# Designing a minibinder against a Methylobacterium DUF488 protein

An exposed valine, flanked by two aspartates, marked the site on this target, a DUF488 domain-containing protein from an unclassified Methylobacterium. The binder was a helical protein of 82 residues. All structures and binding effects described here were computed, not measured.

Target: MTIKTGYWGLKLGPDHIAIGVSRGVPRWLKAVPPRLPETFPGAWFQTARTEEYRARYAQILGRLDPVDIVARIDQLAQGRIPVLTCYERPNAGQWCHRSFLSCWLCLHLGLVVEEYGLEGQGFAASHPLLPAEYRVPLGSPSPAATVVCTRRGIPLGNPQNDRPDYE

Starting binder: DARKMAVLGRFREDYVRLVREIRRLAPRVSPEERARAEELLARFKRAYRRLMHSESPEAIERNIAALERAREELERYLRSLQ

A model of the two together, with the target as the first chain:
């Protein structure tokens, strides 16, 4: 299964479908898009700094089962390639939870979830919310990512597991 | 463990496929048959979680076998509904 990330301004090909992971959708959309509310950030998303954002979004993901999320995405996509879509454009200087969601799917399921139009360019690996040990080229096995998940034995989304050594 | 991680990867593909199959069958089966299929799917997912949390080589091997049995039981039941 192929899953991508993207933003609402993209002109998607006919084999792709936008699935909203943002709390809202653009007013200019002609139809209500399929949405994945389980992955929305909380109300804090506009005010949280990077560390708080990561910790709070990790708590949301910690309540989810990755395989159920992928099954839900597959259902919403109805045979097209799902594009998990929010507002932030690449290189806009603001960071978006869709990159963390991409990392979460990669770490738990081995899925390579790339940004639409930037495939092979490592968008998720360049996002500042992505832990450094997971910024290797997508599509390569990552022993560090495997060791981190196996060693902790808990769902991704525990903020203590994602913090660097600082307070 | 590379063997454990490979089996967990295959689980994802099987789980999505089996969810699709249950969804496809749902309009054509009784509520009792739907509930049984969903229970067997839940057992398959519980076996996956048990394997995910397994650390010793003995537990890993035992739980790989349990996962495969749970998948086979669900697949057999769904075929009987065709």
């Amino acid at each position: 299964m192929t899953i991508k990330t993207g933003y609402w301004g993209l002109k998607l090909g006919p084999d792709h479908i936008a699935i909203g992971v943002s709390r809202g959708v653009p007013r200019w959309l002609k139809a209500v898009p399929p949405r994945l509310p389980e992955t929305f950030p909380g109300a804090w998303f506009q005010t949280a700094r990077t560390e708080e954002y990561r910790a709070r979004y990790a708590q949301i993901l910690g309540r989810l089962d990755p395989v159920d999320i992928v099954a839900r995405i597959d259902q919403l996509a109805q045979g097209r390639i799902p594009v998990l879509t929010c507002y932030e454009r690449p290189n806009a200087g603001q960071w978006c939870h869709r990159s963390f969601l991409s990392c979460w799917l990669c770490l738990h399921l081995g899925l390579v979830v790339e940004e639409y139009g930037l495939e092979g360019q490592g968008f998720a690996a360049s996002h500042p919310l992505l832990p450094a040990e997971y910024r290797v080229p997508l599509g390569s096995p990552s022993p560090a990512a495997t060791v981190v998940c196996t060693r902790r034995g808990i769902p991704l989304g525990n903020p203590q597991n994602d913090r660097p050594d600082y307070e | 463990d590379a063997r454990k991680m490979a089996v967990l990867g295959r689980f994802r593909e099987d789980y999505v496929r089996l969810v699709r199959e249950i969804r496809r069958l749902a309009p054509r089966v009784s509520p009792e048959e739907r509930a049984r299929a969903e229970e067997l799917l839940a057992r398959f997912k519980r076996a996956y979680r048990r394997l995910m949390h397994s650390e010793s080589p003995e537990a890993i091997e035992r739980n790989i076998a349990a996962l495969e049995r749970a998948r086979e039981e669900l697949e057999r039941y769904l075929r009987s509904l065709q």

In the starting model, the binder's Phe11 and Tyr15 (helix 1) and Lys45 and Tyr48 (helix 2) surrounded that valine, Val67. The target's Asp65, Asp68 and Asp74 offered negative charges, and its Leu109 and Leu111 formed a hydrophobic patch. Each trial was built on and compared with the template, meaning the best design so far. Replacements always refer to binder positions.

Trial 1. R12L replaced a helix 1 arginine that lay against the target's Leu109 and Leu111 and hydrogen-bonded to the Leu109 backbone. Predicted binding went up, and the variant became the template. In a shifted pose, Leu12 touched both leucines and the target's Val70, suggesting that hydrophobic fit here was worth more than the hydrogen bond.

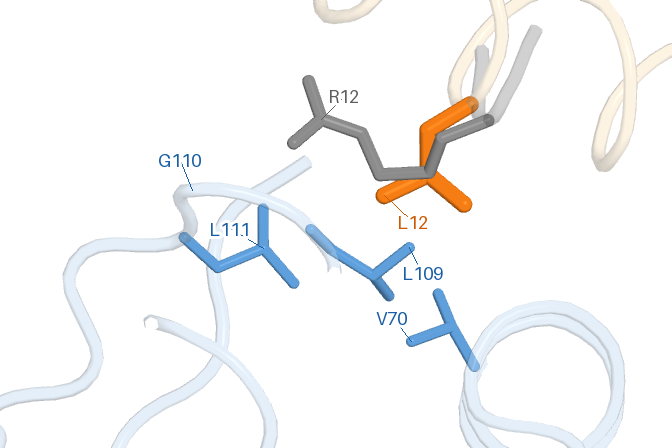
R12L beside target Val70, Leu109 and Leu111, with the old side chain gray, the new one orange and target residues blue. Only one of the repeated predictions is pictured each time, with dashes for its possible hydrogen bonds; a bond that most other predictions lack is treated as absent in the text.

Trial 2. F11Y added a hydroxyl to the ring resting on the target's Val67. The variant behaved as a compromised binder in the model and was dropped. The pose moved and Tyr11 held no stable contact, perhaps because a polar tip suited this hydrophobic spot poorly.

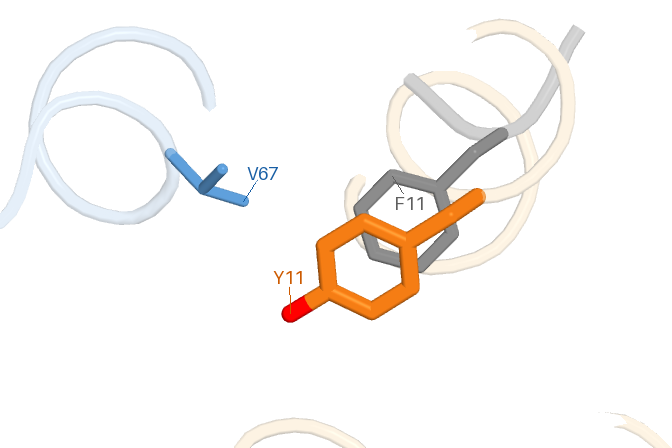
F11Y beside target Val67.

Trial 3. R49Y replaced a helix 2 arginine salt-bridged to the target's Asp65, while E73R changed a helix 3 residue outside the interface. This form was predicted to outperform the template, and both replacements were kept. Tyr49 lay against the target's Asp65 and Val67, hydrogen-bonding to the former and to the latter's backbone, and the shifted binder's Tyr48 reached target His108 and Leu109. Arg73 made no lasting contact, so the tyrosine seemed the likelier contributor, though neither was tested alone.

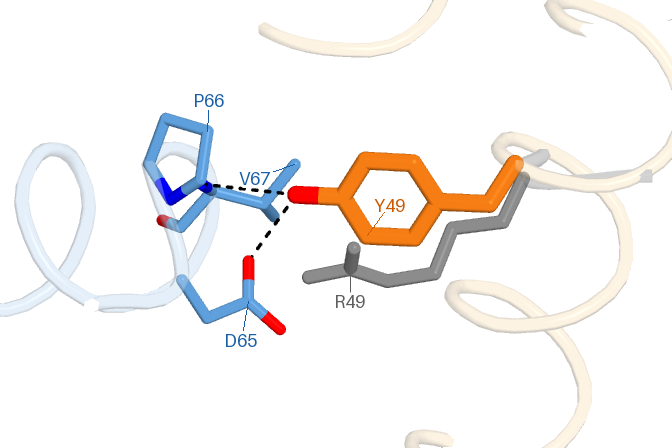
R49Y near target Asp65 and Val67, with the old binder overlaid on the new pose.

Trial 4. K45M replaced the lysine that touched the target's Val67 and formed salt bridges with both Asp65 and Asp68. Predicted binding fell sharply, and the template stood. No reliable pose emerged. Methionine has a similar reach but no charge, so losing the salt bridges was the probable cause.

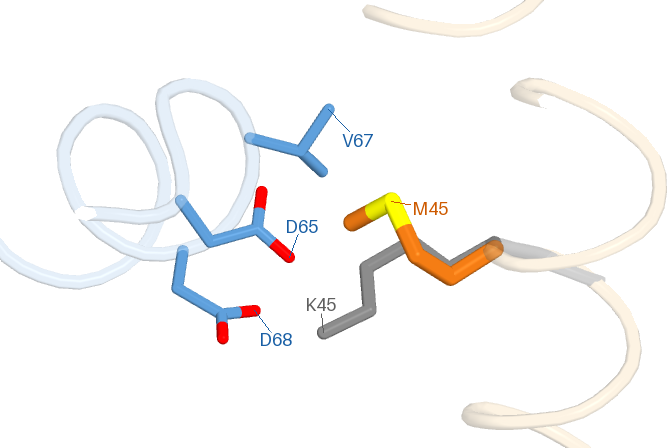
K45M overlaid on the earlier pose, near target Asp65, Val67 and Asp68.

Trial 5. V16P changed a helix 1 valine touching the target's Met1 and Asp74. The variant was modelled as an improved binder and became the template. Pro16 sat against target Ala71 and Asp74, while the binder's Glu13 and Arg23 gained hydrogen bonds to the Met1 backbone and Gln75, respectively. Contacts with target Val70 and His108 were lost. Proline usually disturbs helices, but here it may have helped seat its neighbours.

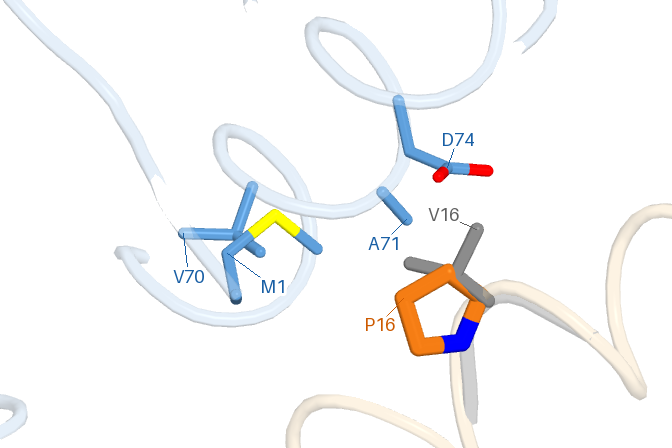
V16P near target Met1, Ala71 and Asp74, with the old binder overlaid on the new pose.

Trial 6. R23S shortened the helix 1 arginine bonded to the target's Gln75, and Y48F removed the hydroxyl from a ring touching Val67 and Leu109. Predicted performance was on a par with the template, which was retained. In a shifted pose, Ser23 only grazed Gln75, while Phe48 kept both contacts. Unless opposing effects cancelled, neither the arginine nor the hydroxyl mattered much.

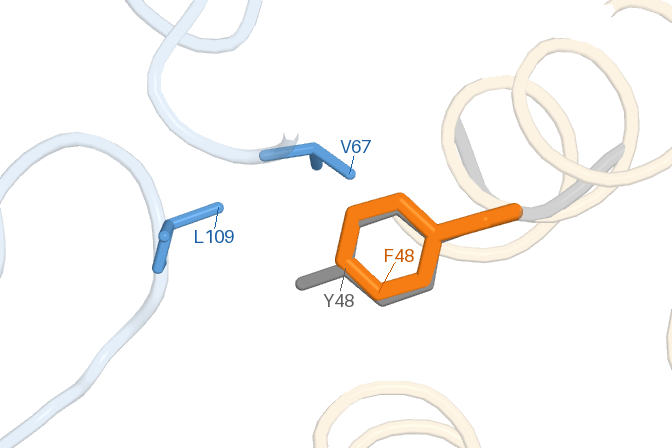
Y48F near target Val67 and Leu109, with the old binder overlaid on the new pose.

Trial 7. R23M changed the same partner of target Gln75, and K45R replaced the lysine bridging Asp65 and Asp68. Computed binding dropped steeply, and neither was kept. Met23 touched Gln75 without a hydrogen bond, while Arg45 retained both salt bridges. These modest changes did not explain so large a loss.

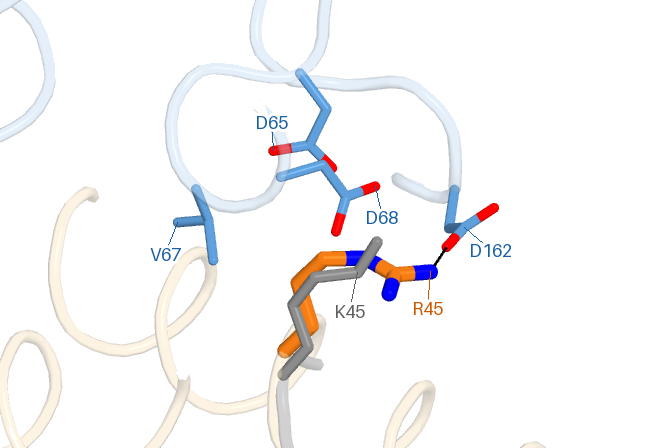
K45R among target Asp65, Val67, Asp68 and Asp162.

Trial 8. F11M exchanged the ring on the target's Val67 for a flexible hydrophobic chain. The variant was predicted to be a weaker binder and was discarded. The pose shifted and Met11 lost hold of Val67. Since tyrosine had done likewise, the position appeared to need both phenylalanine's shape and its nonpolar character.

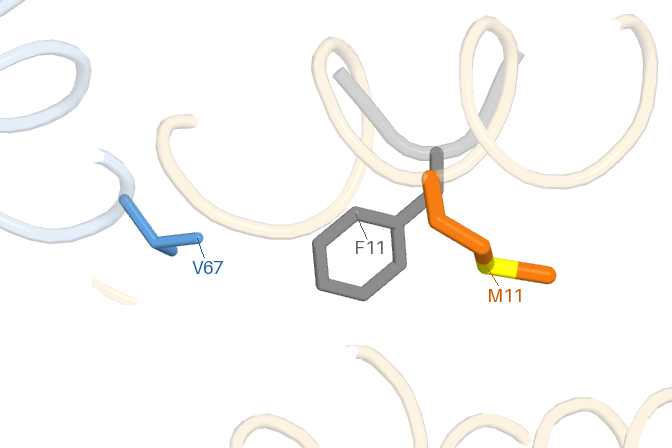
F11M beside target Val67.

Trial 9. Y15I replaced a tyrosine that touched the target's Val67 and Ala71 and hydrogen-bonded to Asp68, while M52R changed a helix 2 methionine grazing His108 and Leu109. This form performed far worse in the prediction, so the template stayed. It could not be placed reliably on the target. Isoleucine lacks tyrosine's ring and hydroxyl, but this trial could not separate the two replacements.

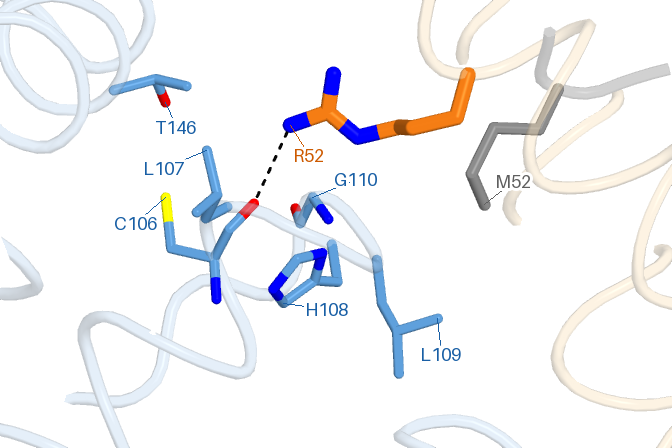
M52R near target Leu107, His108 and Leu109.

Trial 10. K45R alone replaced the lysine between the target's Asp65 and Asp68. Predicted binding went far down, and the lysine stayed. Arg45 still formed both salt bridges and touched Val67, so the contacts gave no explanation. Its broad guanidinium group may have fitted less well than lysine's compact amine. This replacement could by itself account for trial 7.

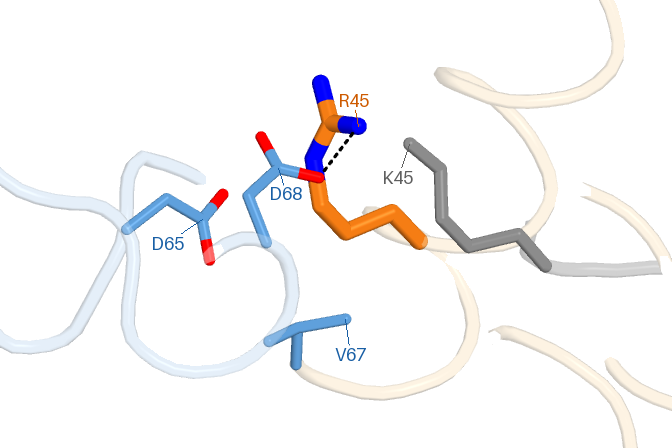
K45R beside target Asp65, Val67 and Asp68.

Trial 11. Y15E and K45R altered both binder residues bonded to the target's Asp68. The variant was modelled as a severely compromised binder and set aside. No dependable pose was found. Glutamate near Asp68 plausibly added charge repulsion to the cost of Arg45.

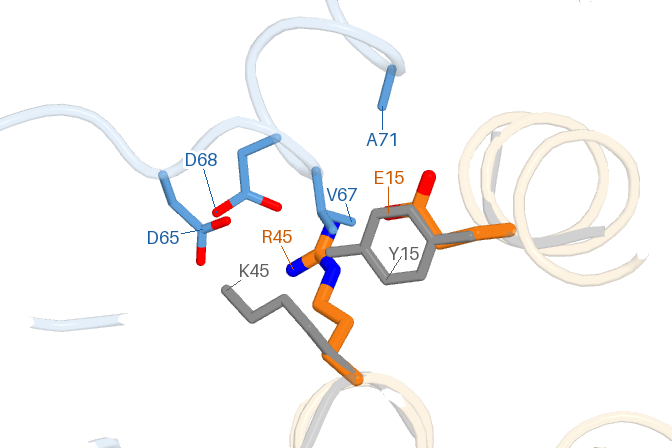
Y15E and K45R overlaid on the earlier pose, near target Asp65, Val67, Asp68 and Ala71.

Trial 12. R23E reversed the charge facing the target's Gln75, alongside K45R at the aspartate pair. This form was predicted to perform far below the template and was rejected. Although the pose moved, Glu23 hydrogen-bonded to Gln75 and Arg45 kept its salt bridges. Given trial 10, Arg45 was probably enough to cause the loss.

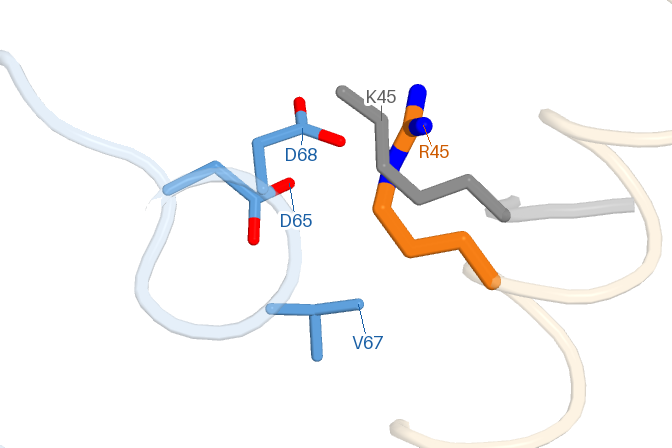
K45R with target Asp65, Val67 and Asp68.

Trial 13. R20D replaced the helix 1 arginine salt-bridged to the target's Asp74. Expected binding went down, leaving the template unchanged. The binder shifted and Asp20 found no steady partner, consistent with trading an attraction for a repulsion between like charges.

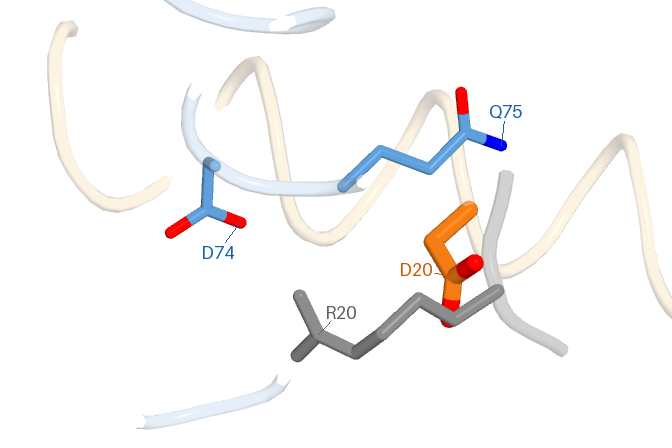
R20D near target Asp74 and Gln75.

Trial 14. A6R changed a helix 1 alanine that had no stable contact with the target. The variant behaved as the template's equal in the model and was not adopted. The pose shifted, but Arg6 also engaged nothing, presumably because it lay too far away.

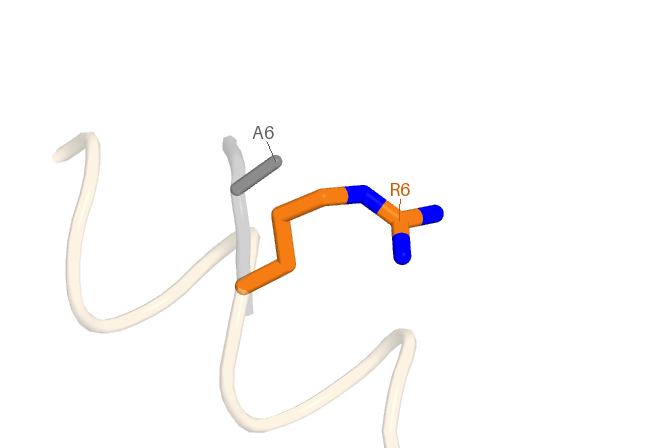
A6R, with no target residue close enough to draw.

Trial 15. M52R, now alone, replaced the methionine grazing the target's His108 and Leu109. This form was predicted to bind better and became the template. In an adjusted pose, Arg52 rested on both residues and hydrogen-bonded to the His108 backbone, while the binder's Tyr49 regained its bond to the Val67 backbone. Arginine's length and hydrogen-bond donors probably suited this edge of the site, which pointed to Y15I as the problem in trial 9.

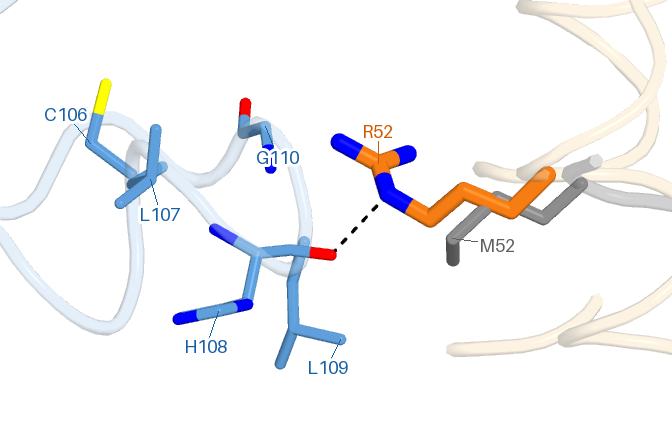
M52R beside target His108, Leu109 and Gly110.

Trial 16. H53D in helix 2 and S56D in the following loop changed two residues without steady target contacts. Predicted binding rose, and both were carried forward. Neither aspartate gained a partner, and in the shifted pose the binder's Arg52 lost its packing but kept its hydrogen bond. The contacts left this gain unexplained.

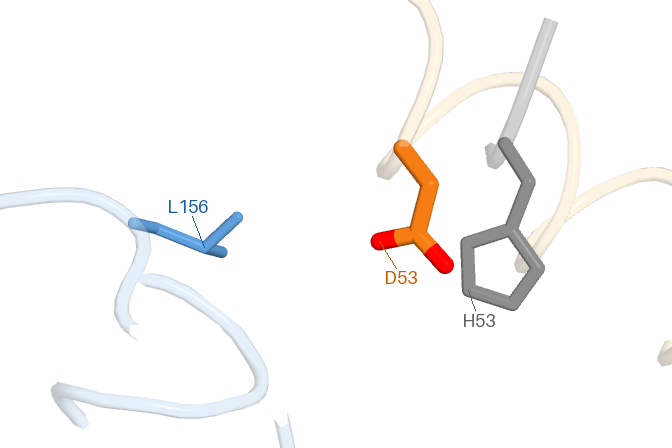
H53D near target Leu156.

Trial 17. Y15M replaced the tyrosine contacting the target's Val67, Asp68 and Ala71, and R20K replaced the arginine paired with Asp74. The variant was computed to be a much poorer binder and was dropped. The pose moved, and Lys20 preserved the salt bridge, whereas Met15 touched only Val67. Losing the tyrosine was the likelier cause, though it was not isolated.

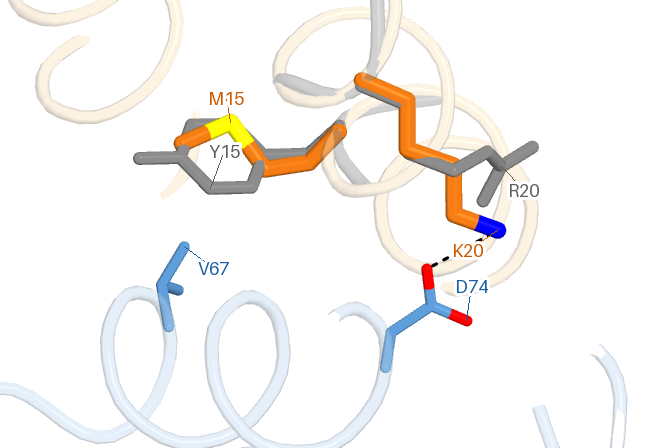
Y15M and R20K near target Val67 and Asp74, with the old binder overlaid on the new pose.

Trial 18. Y15K and K45D replaced the tyrosine bonded to the target's Asp68 and the lysine bridging Asp65 and Asp68. Predicted performance was far worse than that of the template, which stood. No trustworthy pose emerged. Asp45 would probably repel both aspartates, and Lys15 could hardly reproduce a ring's packing.

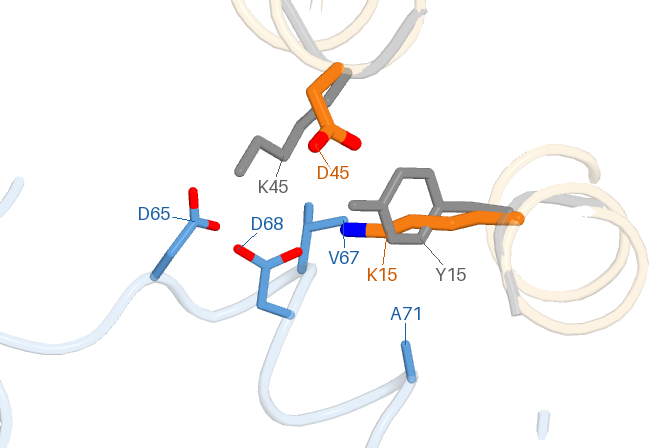
Y15K and K45D overlaid on the earlier pose, near target Asp65, Val67, Asp68 and Ala71.

The best design was the template from trial 16, carrying R12L, V16P, R49Y, M52R, H53D, S56D and E73R. It was predicted to bind far better than the starting design, with a confidently modelled interface.

Final binder: DARKMAVLGRFLEDYPRLVREIRRLAPRVSPEERARAEELLARFKRAYYRLRDSEDPEAIERNIAALERARERLERYLRSLQ

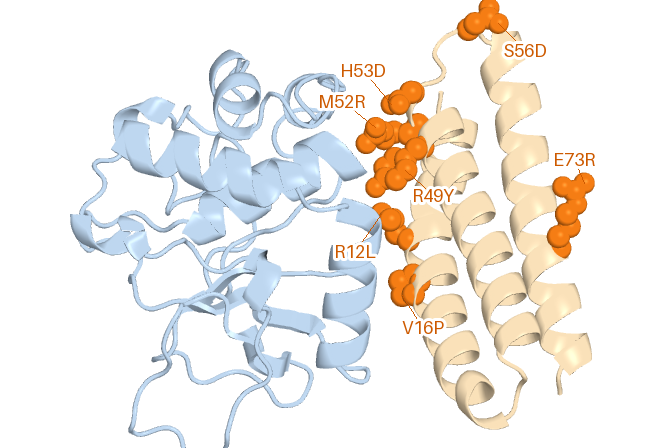
The final complex, with the target pale blue, the binder pale orange and side chains that differ from the start as orange spheres.

The predictions favored a binder that enclosed the target's Val67 in aromatic rings while satisfying the nearby aspartates. On the binder, that meant phenylalanine at 11, tyrosine at 15 and 49, and a ring at 48, although the evidence for the last three came from paired replacements. Position 45 called specifically for lysine, and position 20 for a positive charge facing the target's Asp74. Around this core, the models preferred leucine at 12 against the hydrophobic patch, proline at 16, and arginine at 52 reaching the target's His108 backbone. Binder positions 6 and 23 appeared more tolerant, and the aspartates at 53 and 56 helped as a pair for no evident reason.

The predictions argued against placing acidic side chains opposite the target's aspartates, and against giving up the binder's Phe11, Tyr15 or Lys45. Even conservative replacements such as F11Y and K45R carried a predicted cost.